Designing a nanobody against a DUF1499 protein from Marinicauda

How does a binder grip a surface where oily side chains sit right beside charged ones? This site on a DUF1499 domain-containing protein from Marinicauda runs across helices, a loop and a stretch of strand, mixing leucines and isoleucines with acids and arginines. Covering the nonpolar groups can pay, but polar groups that lose their water need new partners.

The target sequence: MTDRPFPLDFSSFTPDPKPRTWLVLPSDFEADAEPDETSSWFEADPQTVLEAFIGAGLDDKRTQLVRRDGLQAELMQKSAIFGFRDYITVEAVSSGAGSQLAVYSRAMVGHWDMNVNKKRVRAWLDETVSRIGAQALGSAK

The starting nanobody: QVQLQESGGGLVQPGGSLRLSCAASGSISSFFSMGWYRQPPGKQREWVATIGRSGRTGYADSVKGRFAISRDNAKNTVYLQMNDLKPEDTAVYYCNAIQPGGSSWGQGTQVTVSS

Predicted structure:
């Protein structure tokens, strides 16, 4: 399958079972998939948080914003030598007076990504926290 | 707290062009990203374009190929060049910036595309 669904339905999609992905979901988010990590709670509206995450991605190496619809966006990062494409889908979700993020990052080729997708998502989320400020994981306000 | 001021809106016929400007009250070199949003009549505000600190850009599908976002750090200004304008581009256009501590928004500039 060469097409990627967009927007991605984070509540019902099935992640690639190969160990080349990383999935973050908001706390108390009803989803078929089990997340690898729960999102921090951001004290800002969903649009602001989404923009901060997109900006974090755009400032990373070899990364492009490839599409966006409403509060969901998709970025692509190429590997340095062979140009393999990883895709990162993010959606900002209202959570009380603030927001949380759903993020699905995955390699399109290979079996194991050497934790590249995990490291990327953590780096971009840490940068989003630095740009916006956030409360500890698992607290919805 | 930085202030953003949009300008360059107006009335234009279909197929025409406009360039919007967003002047910042402080240095934009420290901003993490800047972007343009628009609010069509009776609709929610929607994303148009983003430029990151690295200069990389992204566009909504509805404007890709017709609009170009750019920035001039020396002038503390971000631009939106809008070409081949269509009636559905009619909206109030807002500038947005992400900086330490959150986001800033301009007050908006009206763009009307009509015969």
């Amino acid at each position: 399958m060469t097409d990627r669904p967009f927007p991605l339905d984070f509540s019902s999609f099935t992640p690639d079972p190969k160990p080349r992905t990383w999935l973050v979901l908001p706390s108390d988010f009803e989803a078929d998939a089990e997340p690898d990590e729960t999102s921090s709670w951001f004290e800002a509206d969903p649009q602001t948080v989404l923009e901060a995450f997109i900006g974090a991605g755009l400032d990373d190496k070899r990364t492009q914003l490839v599409r966006r619809d409403g509060l969901q966006a998709e970025l692509m990062q190429k590997s340095a030598i062979f140009g393999f494409r990883d895709y990162i889908t993010v959606e900002a979700v209202s959570s009380g007076a603030g927001s949380q993020l759903a993020v699905y990052s995955r390699a399109m080729v290979g079996h194991w990504d050497m934790n590249v997708n995990k490291k990327r998502v953590r780096a971009w989320l840490d940068e989003t926290v630095s740009r916006i400020g956030a409360q500890a994981l698992g607290s919805a306000k | 707290q930085v202030q953003l001021q949009e300008s360059g809106g107006g009335l234009v016929q279909p197929g025409g062009s406009l360039r919007l400007s967003c002047a910042a009250s402080g240095s934009i070199s420290s901003f993490f990203s800047m972007g343009w949003y628009r609010q069509p009549p009776g609709k929610q505000r929607e994303w148009v374009a983003t430029i990151g600190r690295s200069g990389r850009t992204g566009y909504a599908d509805s404007v890709k190929g017709r609009f170009a976002i750019s920035r001039d750090n020396a002038k503390n200004t971000v631009y939106l060049q809008m070409n081949d304008l269509k009636p559905e581009d009619t909206a109030v256009y807002y500038c947005n910036a992400i900086q330490p501590g959150g986001s800033s928004w301009g007050q908006g500039t009206q763009v009307t595309v009509s015969s």

Residues are numbered sequentially along each chain, not by an antibody scheme. Nothing here is measured in a lab: every structure and every outcome is a computed prediction. Each step makes one or more substitutions in the current lead, the best nanobody so far, and is compared with it.

1. Does R53K raise, lower or preserve binding? It is predicted to lower it. The binder's Arg53, in CDR2, forms a salt bridge and a backbone hydrogen bond with the target's Asp59, while lying near the like charge of target Arg131. Lysine keeps the charge, yet the model can no longer place the nanobody confidently. Arginine's reach or broad, flat tip may matter more than charge alone.

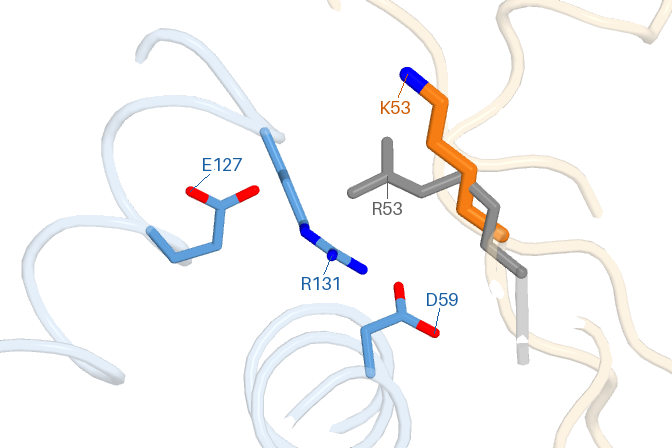
R53K near target Asp59, Glu127 and Arg131, with the old side chain gray, the new one orange and target residues blue. Only one of the repeated predictions is pictured each time, with dashes for its possible hydrogen bonds; the text goes by what most predictions agree on, which may be fewer bonds.

2. Does I98V leave binding intact? No, it is predicted to impair it severely. The binder's Ile98, in CDR3, rests against Glu51 on a target helix. Valine is just one carbon smaller, but no reliable complex emerges. The contacts do not explain so large an effect in this design.

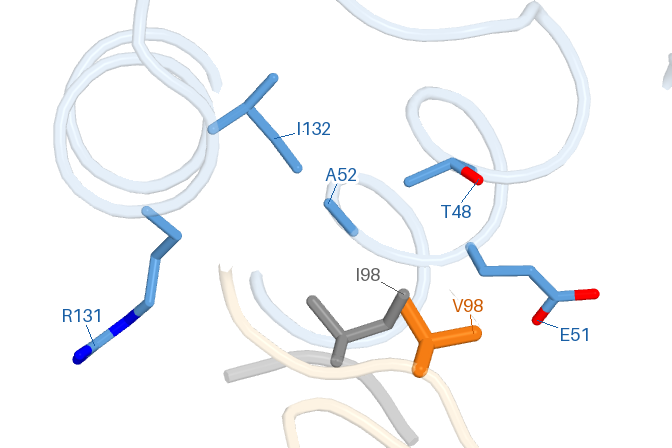
I98V with target Thr48, Glu51, Ala52, Arg131 and Ile132.

3. How is binding affected by S33V? Positively, in the prediction. Ser33 in the binder's CDR1 only grazes target Glu51 and Gly55, whereas valine nestles against Glu51 and Ile54. A small nonpolar branch plausibly fills this part of the helix surface better than a hydroxyl. Elsewhere, binder Phe32, Thr50 and Arg56 gain contact with target Ala52, Leu65 and Lys61 respectively, while binder Tyr37 loses packing and Ser103 loses its hydrogen bond. S33V is carried forward.

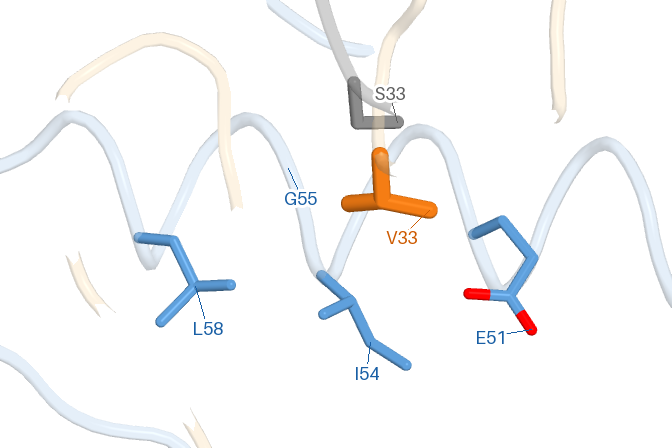
S33V with target Glu51, Ile54, Gly55 and Leu58.

4. Are R56K and I98L together likely to harm binding? No, they are predicted to be about neutral. In CDR2, lysine keeps Arg56's hydrogen bonds to the backbone of target Leu58 and Asp60 but gives up contact with Lys61 and Thr63. In CDR3, leucine stays against target Glu51 and trades Thr48 for Ala52. Gains and losses elsewhere may cancel, and the current lead stays.

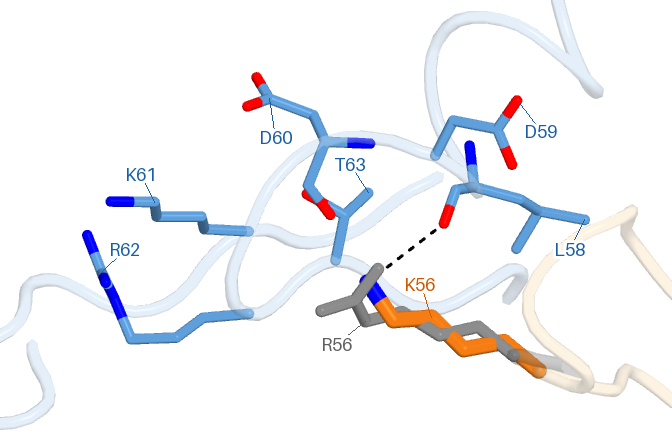
R56K with the target stretch from Leu58 to Thr63.

5. How do G52R and I98N alter the interaction? It is predicted to be greatly diminished, with no dependable binding arrangement. The binder's Gly52, in CDR2, lies just within reach of target Leu58 and Asp59, where arginine may not fit. Asparagine also puts a polar amide where Ile98 lay against target Thr48 and Glu51. Either substitution could be responsible.

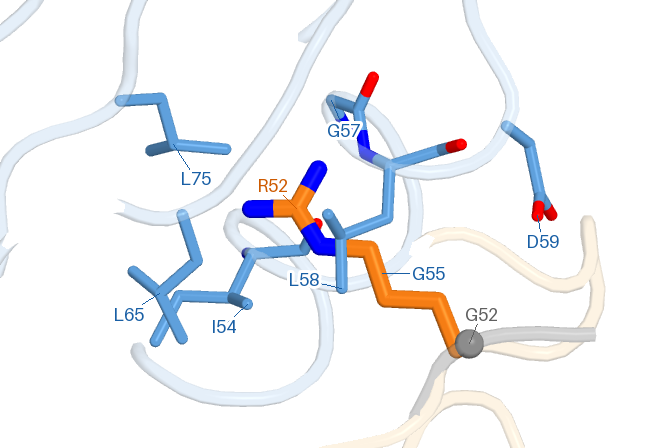
G52R laid onto the earlier design's pose, with target Ile54, Gly55, Leu58, Asp59 and Leu65.

6. If you tried F32Y, what would you anticipate? The model predicts a steep decline. The binder's Phe32, in CDR1, sits against target Ala52, Arg131 and Ile132. Tyrosine adds only a hydroxyl, but the placement becomes uncertain. This largely nonpolar niche may offer neither room nor a partner for it.

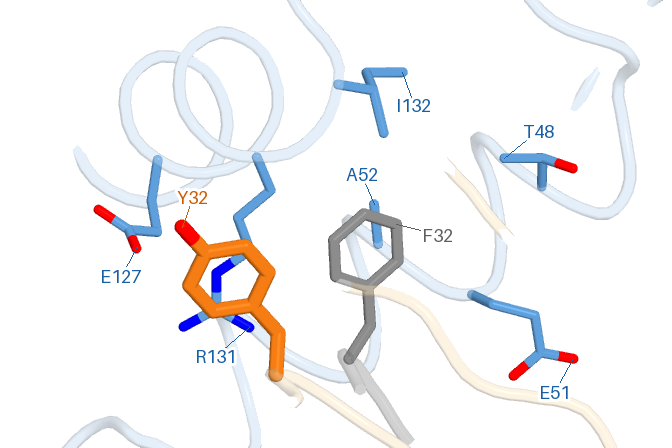
F32Y with target Ala52, Glu127, Arg131 and Ile132.

7. Does F32H raise, lower or preserve binding? It is predicted to lower it sharply, again without a trustworthy complex. Histidine keeps a flat ring, but a smaller and more polar one. It is probably a poor substitute for phenylalanine against target Ala52, Ile132 and the side chain of Arg131.

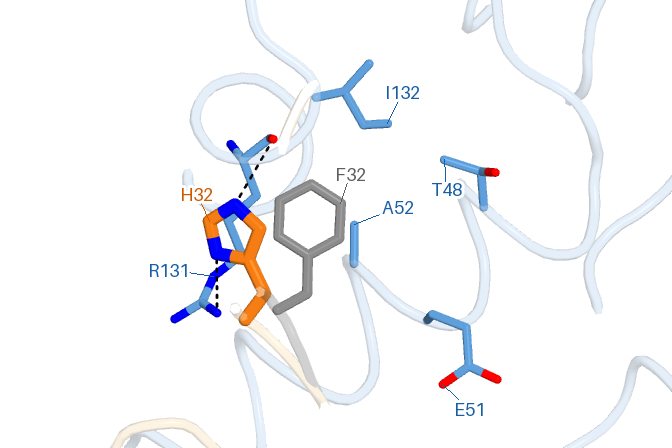
F32H with target Ala52, Arg131 and Ile132.

8. Does S54I leave binding intact? Yes, predicted binding is essentially untouched. The binder's Ser54, in CDR2, hydrogen bonds to target Asp59 and the backbone of Leu58. Isoleucine loses those bonds and simply leans on Asp59. They may be worth little more than the bonds to water they replace, or the larger side chain may compensate. The current lead keeps serine.

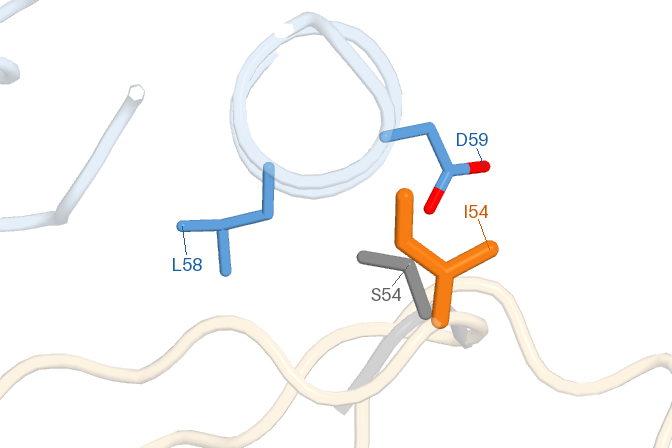
S54I with target Leu58 and Asp59.

9. How is binding affected by I51V with R53Q? Very negatively, according to the model, which finds no convincing placement. The binder's Ile51, in CDR2, only brushes target Leu58. Glutamine at 53 removes the like charge near target Arg131, but any relief is evidently not enough. The decline echoes R53K, although the two substitutions cannot be separated here.

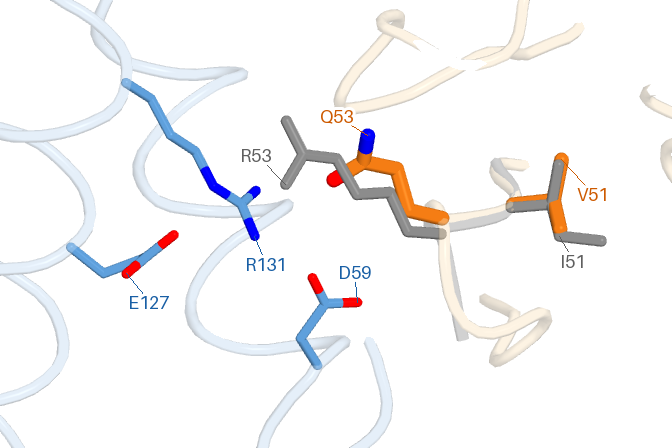
R53Q and I51V with target Asp59, Glu127 and Arg131.

10. Is F32V likely to harm binding? Yes, it is predicted to be very harmful, leaving the complex poorly defined. Valine is nonpolar but probably too short to span target Ala52, Arg131 and Ile132. Taken with tyrosine and histidine, this suggests that the niche needs both the size and the nonpolar character of phenylalanine.

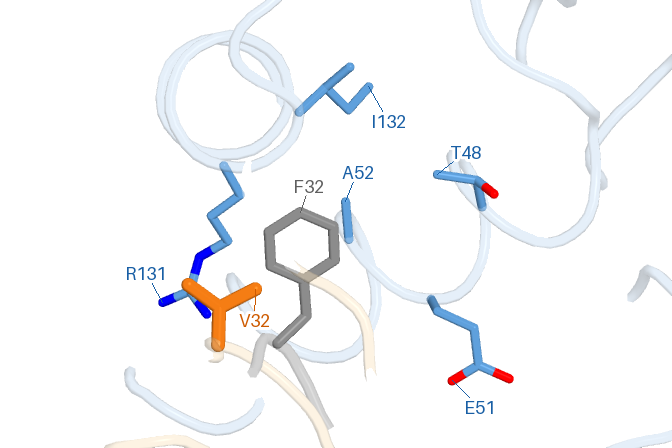
F32V with target Ala52, Arg131 and Ile132.

11. How does R56N alter the interaction? It is predicted to be greatly enhanced. Asparagine preserves the binder's hydrogen bonds to the backbone of target Leu58 and Asp60 and adds one to the backbone of Thr63. It stays against Leu58 and Thr63 but lets go of Lys61. A short amide that both donates and accepts hydrogen bonds seems to match this loop better than the long, flexible donors arginine and lysine. R56N joins the current lead.

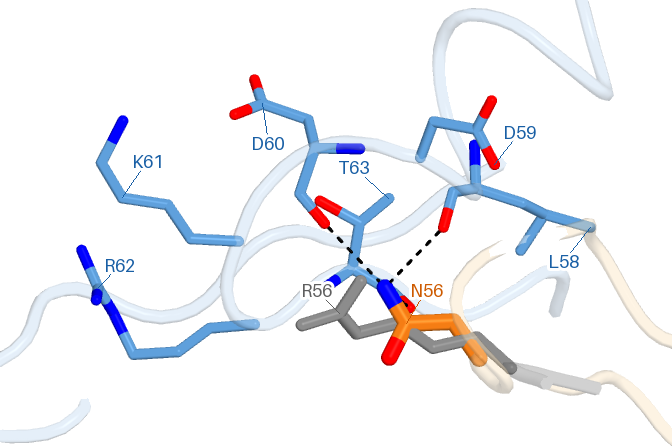
R56N with the target stretch from Leu58 to Thr63.

12. If you tried G58K with Y59G, what would you anticipate? A large predicted decline, with no credible docking. These binder CDR2 positions lightly contact the target strand, Gly58 at Leu65 and Tyr59 at Leu65 and Val66. Lysine may crowd the strand, or losing the tyrosine ring may loosen the nanobody's own structure. The pair does not tell us which.

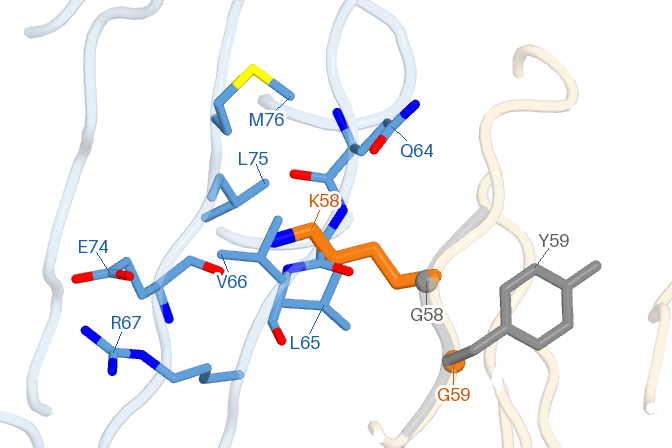
G58K and Y59G laid onto the earlier design's pose, with target Gln64, Leu65, Val66 and Arg67.

13. Do I98V and Q99G together raise, lower or preserve binding? They are predicted to raise it. The CDR3 contacts hardly change: valine rests on target Glu51 as isoleucine did, and position 99 still skims target Thr48. They offer no explanation for the gain. I98V alone fared badly in step 2, but the current lead has since acquired Val33 and Asn56, so Gly99 cannot be singled out for credit. Both substitutions are carried forward.

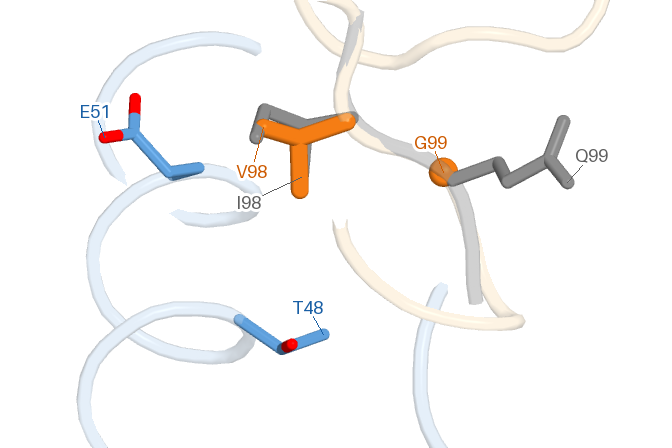
I98V and Q99G with target Thr48 and Glu51.

14. Do T50V and Y59L leave binding intact? Yes, the prediction is essentially unchanged. In CDR2, valine keeps Thr50's contact with target Leu65 and also reaches Leu58, while binder Trp47 loses contact with target Arg67. Leucine at 59 stays as peripheral as tyrosine, so the ring seems dispensable in this pairing. The current lead stands.

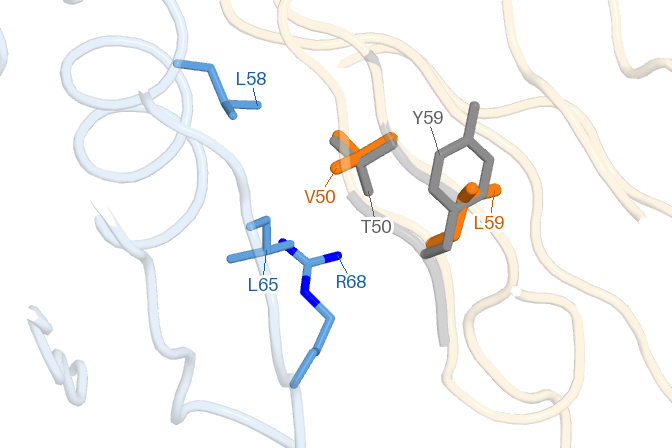
T50V and Y59L with target Leu58, Leu65 and Arg68.

15. How is binding affected by S54P? Negatively, in the model. Proline lies against target Leu58 and Asp59 but loses serine's hydrogen bonds. Binder Arg53 trades its backbone hydrogen bond to Asp59 for a salt bridge, and Asn56 no longer packs against target Thr63. Since isoleucine at 54 also gave up serine's bonds without a penalty, the likelier cause is proline's rigid backbone disturbing its neighbors.

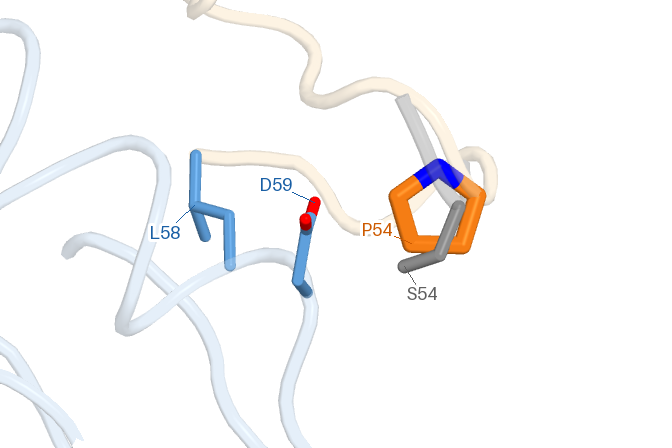
S54P with target Leu58 and Asp59.

16. Is R53Y likely to harm binding? Yes, the predicted harm is large. Tyrosine keeps the backbone hydrogen bond to target Asp59 and removes the like charge beside target Arg131, so the contacts do not account for the result. Every variant that replaces Arg53 fares worse, even though the current lead shows no salt bridge there.

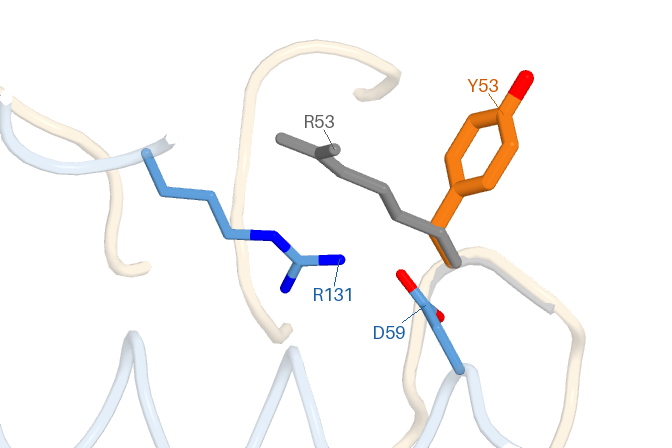
R53Y with target Asp59 and Arg131.

17. How does G52L alter the interaction? It is predicted to be greatly diminished, and the nanobody's position becomes uncertain. This time Gly52 is replaced alone. As with arginine, a bulky side chain probably finds no room beside target Leu58 and Asp59, or CDR2 may need a backbone shape that glycine allows.

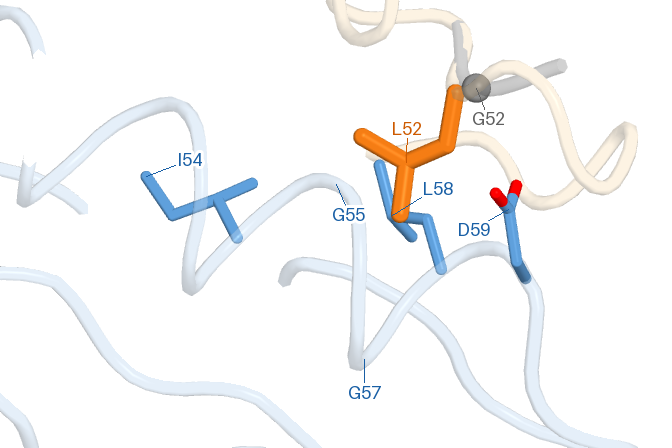
G52L laid onto the earlier design's pose, with target Ile54, Gly55, Leu58 and Asp59.

The best design overall is the lead from step 13, carrying S33V, R56N, I98V and Q99G. It is predicted to bind far better than the starting nanobody, with a confidently modelled interface.

Its sequence: QVQLQESGGGLVQPGGSLRLSCAASGSISSFFVMGWYRQPPGKQREWVATIGRSGNTGYADSVKGRFAISRDNAKNTVYLQMNDLKPEDTAVYYCNAVGPGGSSWGQGTQVTVSS

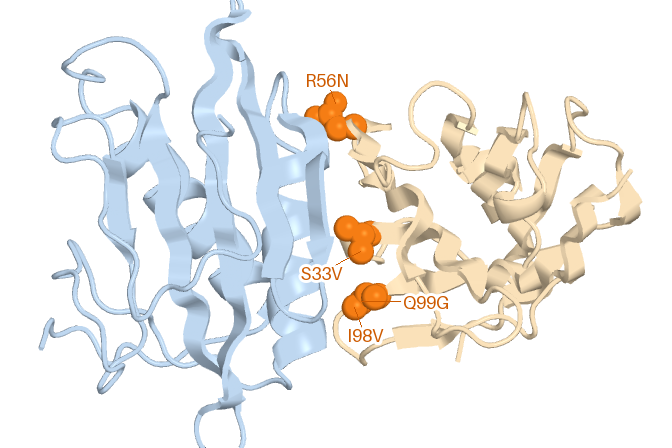
The final complex, with the target pale blue, the binder pale orange and side chains that differ from the start as orange spheres.

So what does this target want? On its helices, the predictions favor nonpolar shapes that fit: phenylalanine at binder position 32 against target Ala52, Arg131 and Ile132, and valine at 33 against Glu51 and Ile54. Valine at 98, also against Glu51, is favored only alongside Gly99 in the improved design. At the target's loop, they favor asparagine at binder position 56 to bond with the backbone of Leu58, Asp60 and Thr63, supported by glycine at 52 and arginine at 53. Binder Tyr37, Trp47, Thr50 and Thr57 meet the target strand from Leu65 to Arg68, though most of these go untested.

The models leave some freedom for isoleucine at binder position 54, and for valine at 50 paired with leucine at 59. They argue against bulk at 52, smaller or more polar side chains at 32, proline at 54, replacing Arg53, and combining Lys58 with Gly59.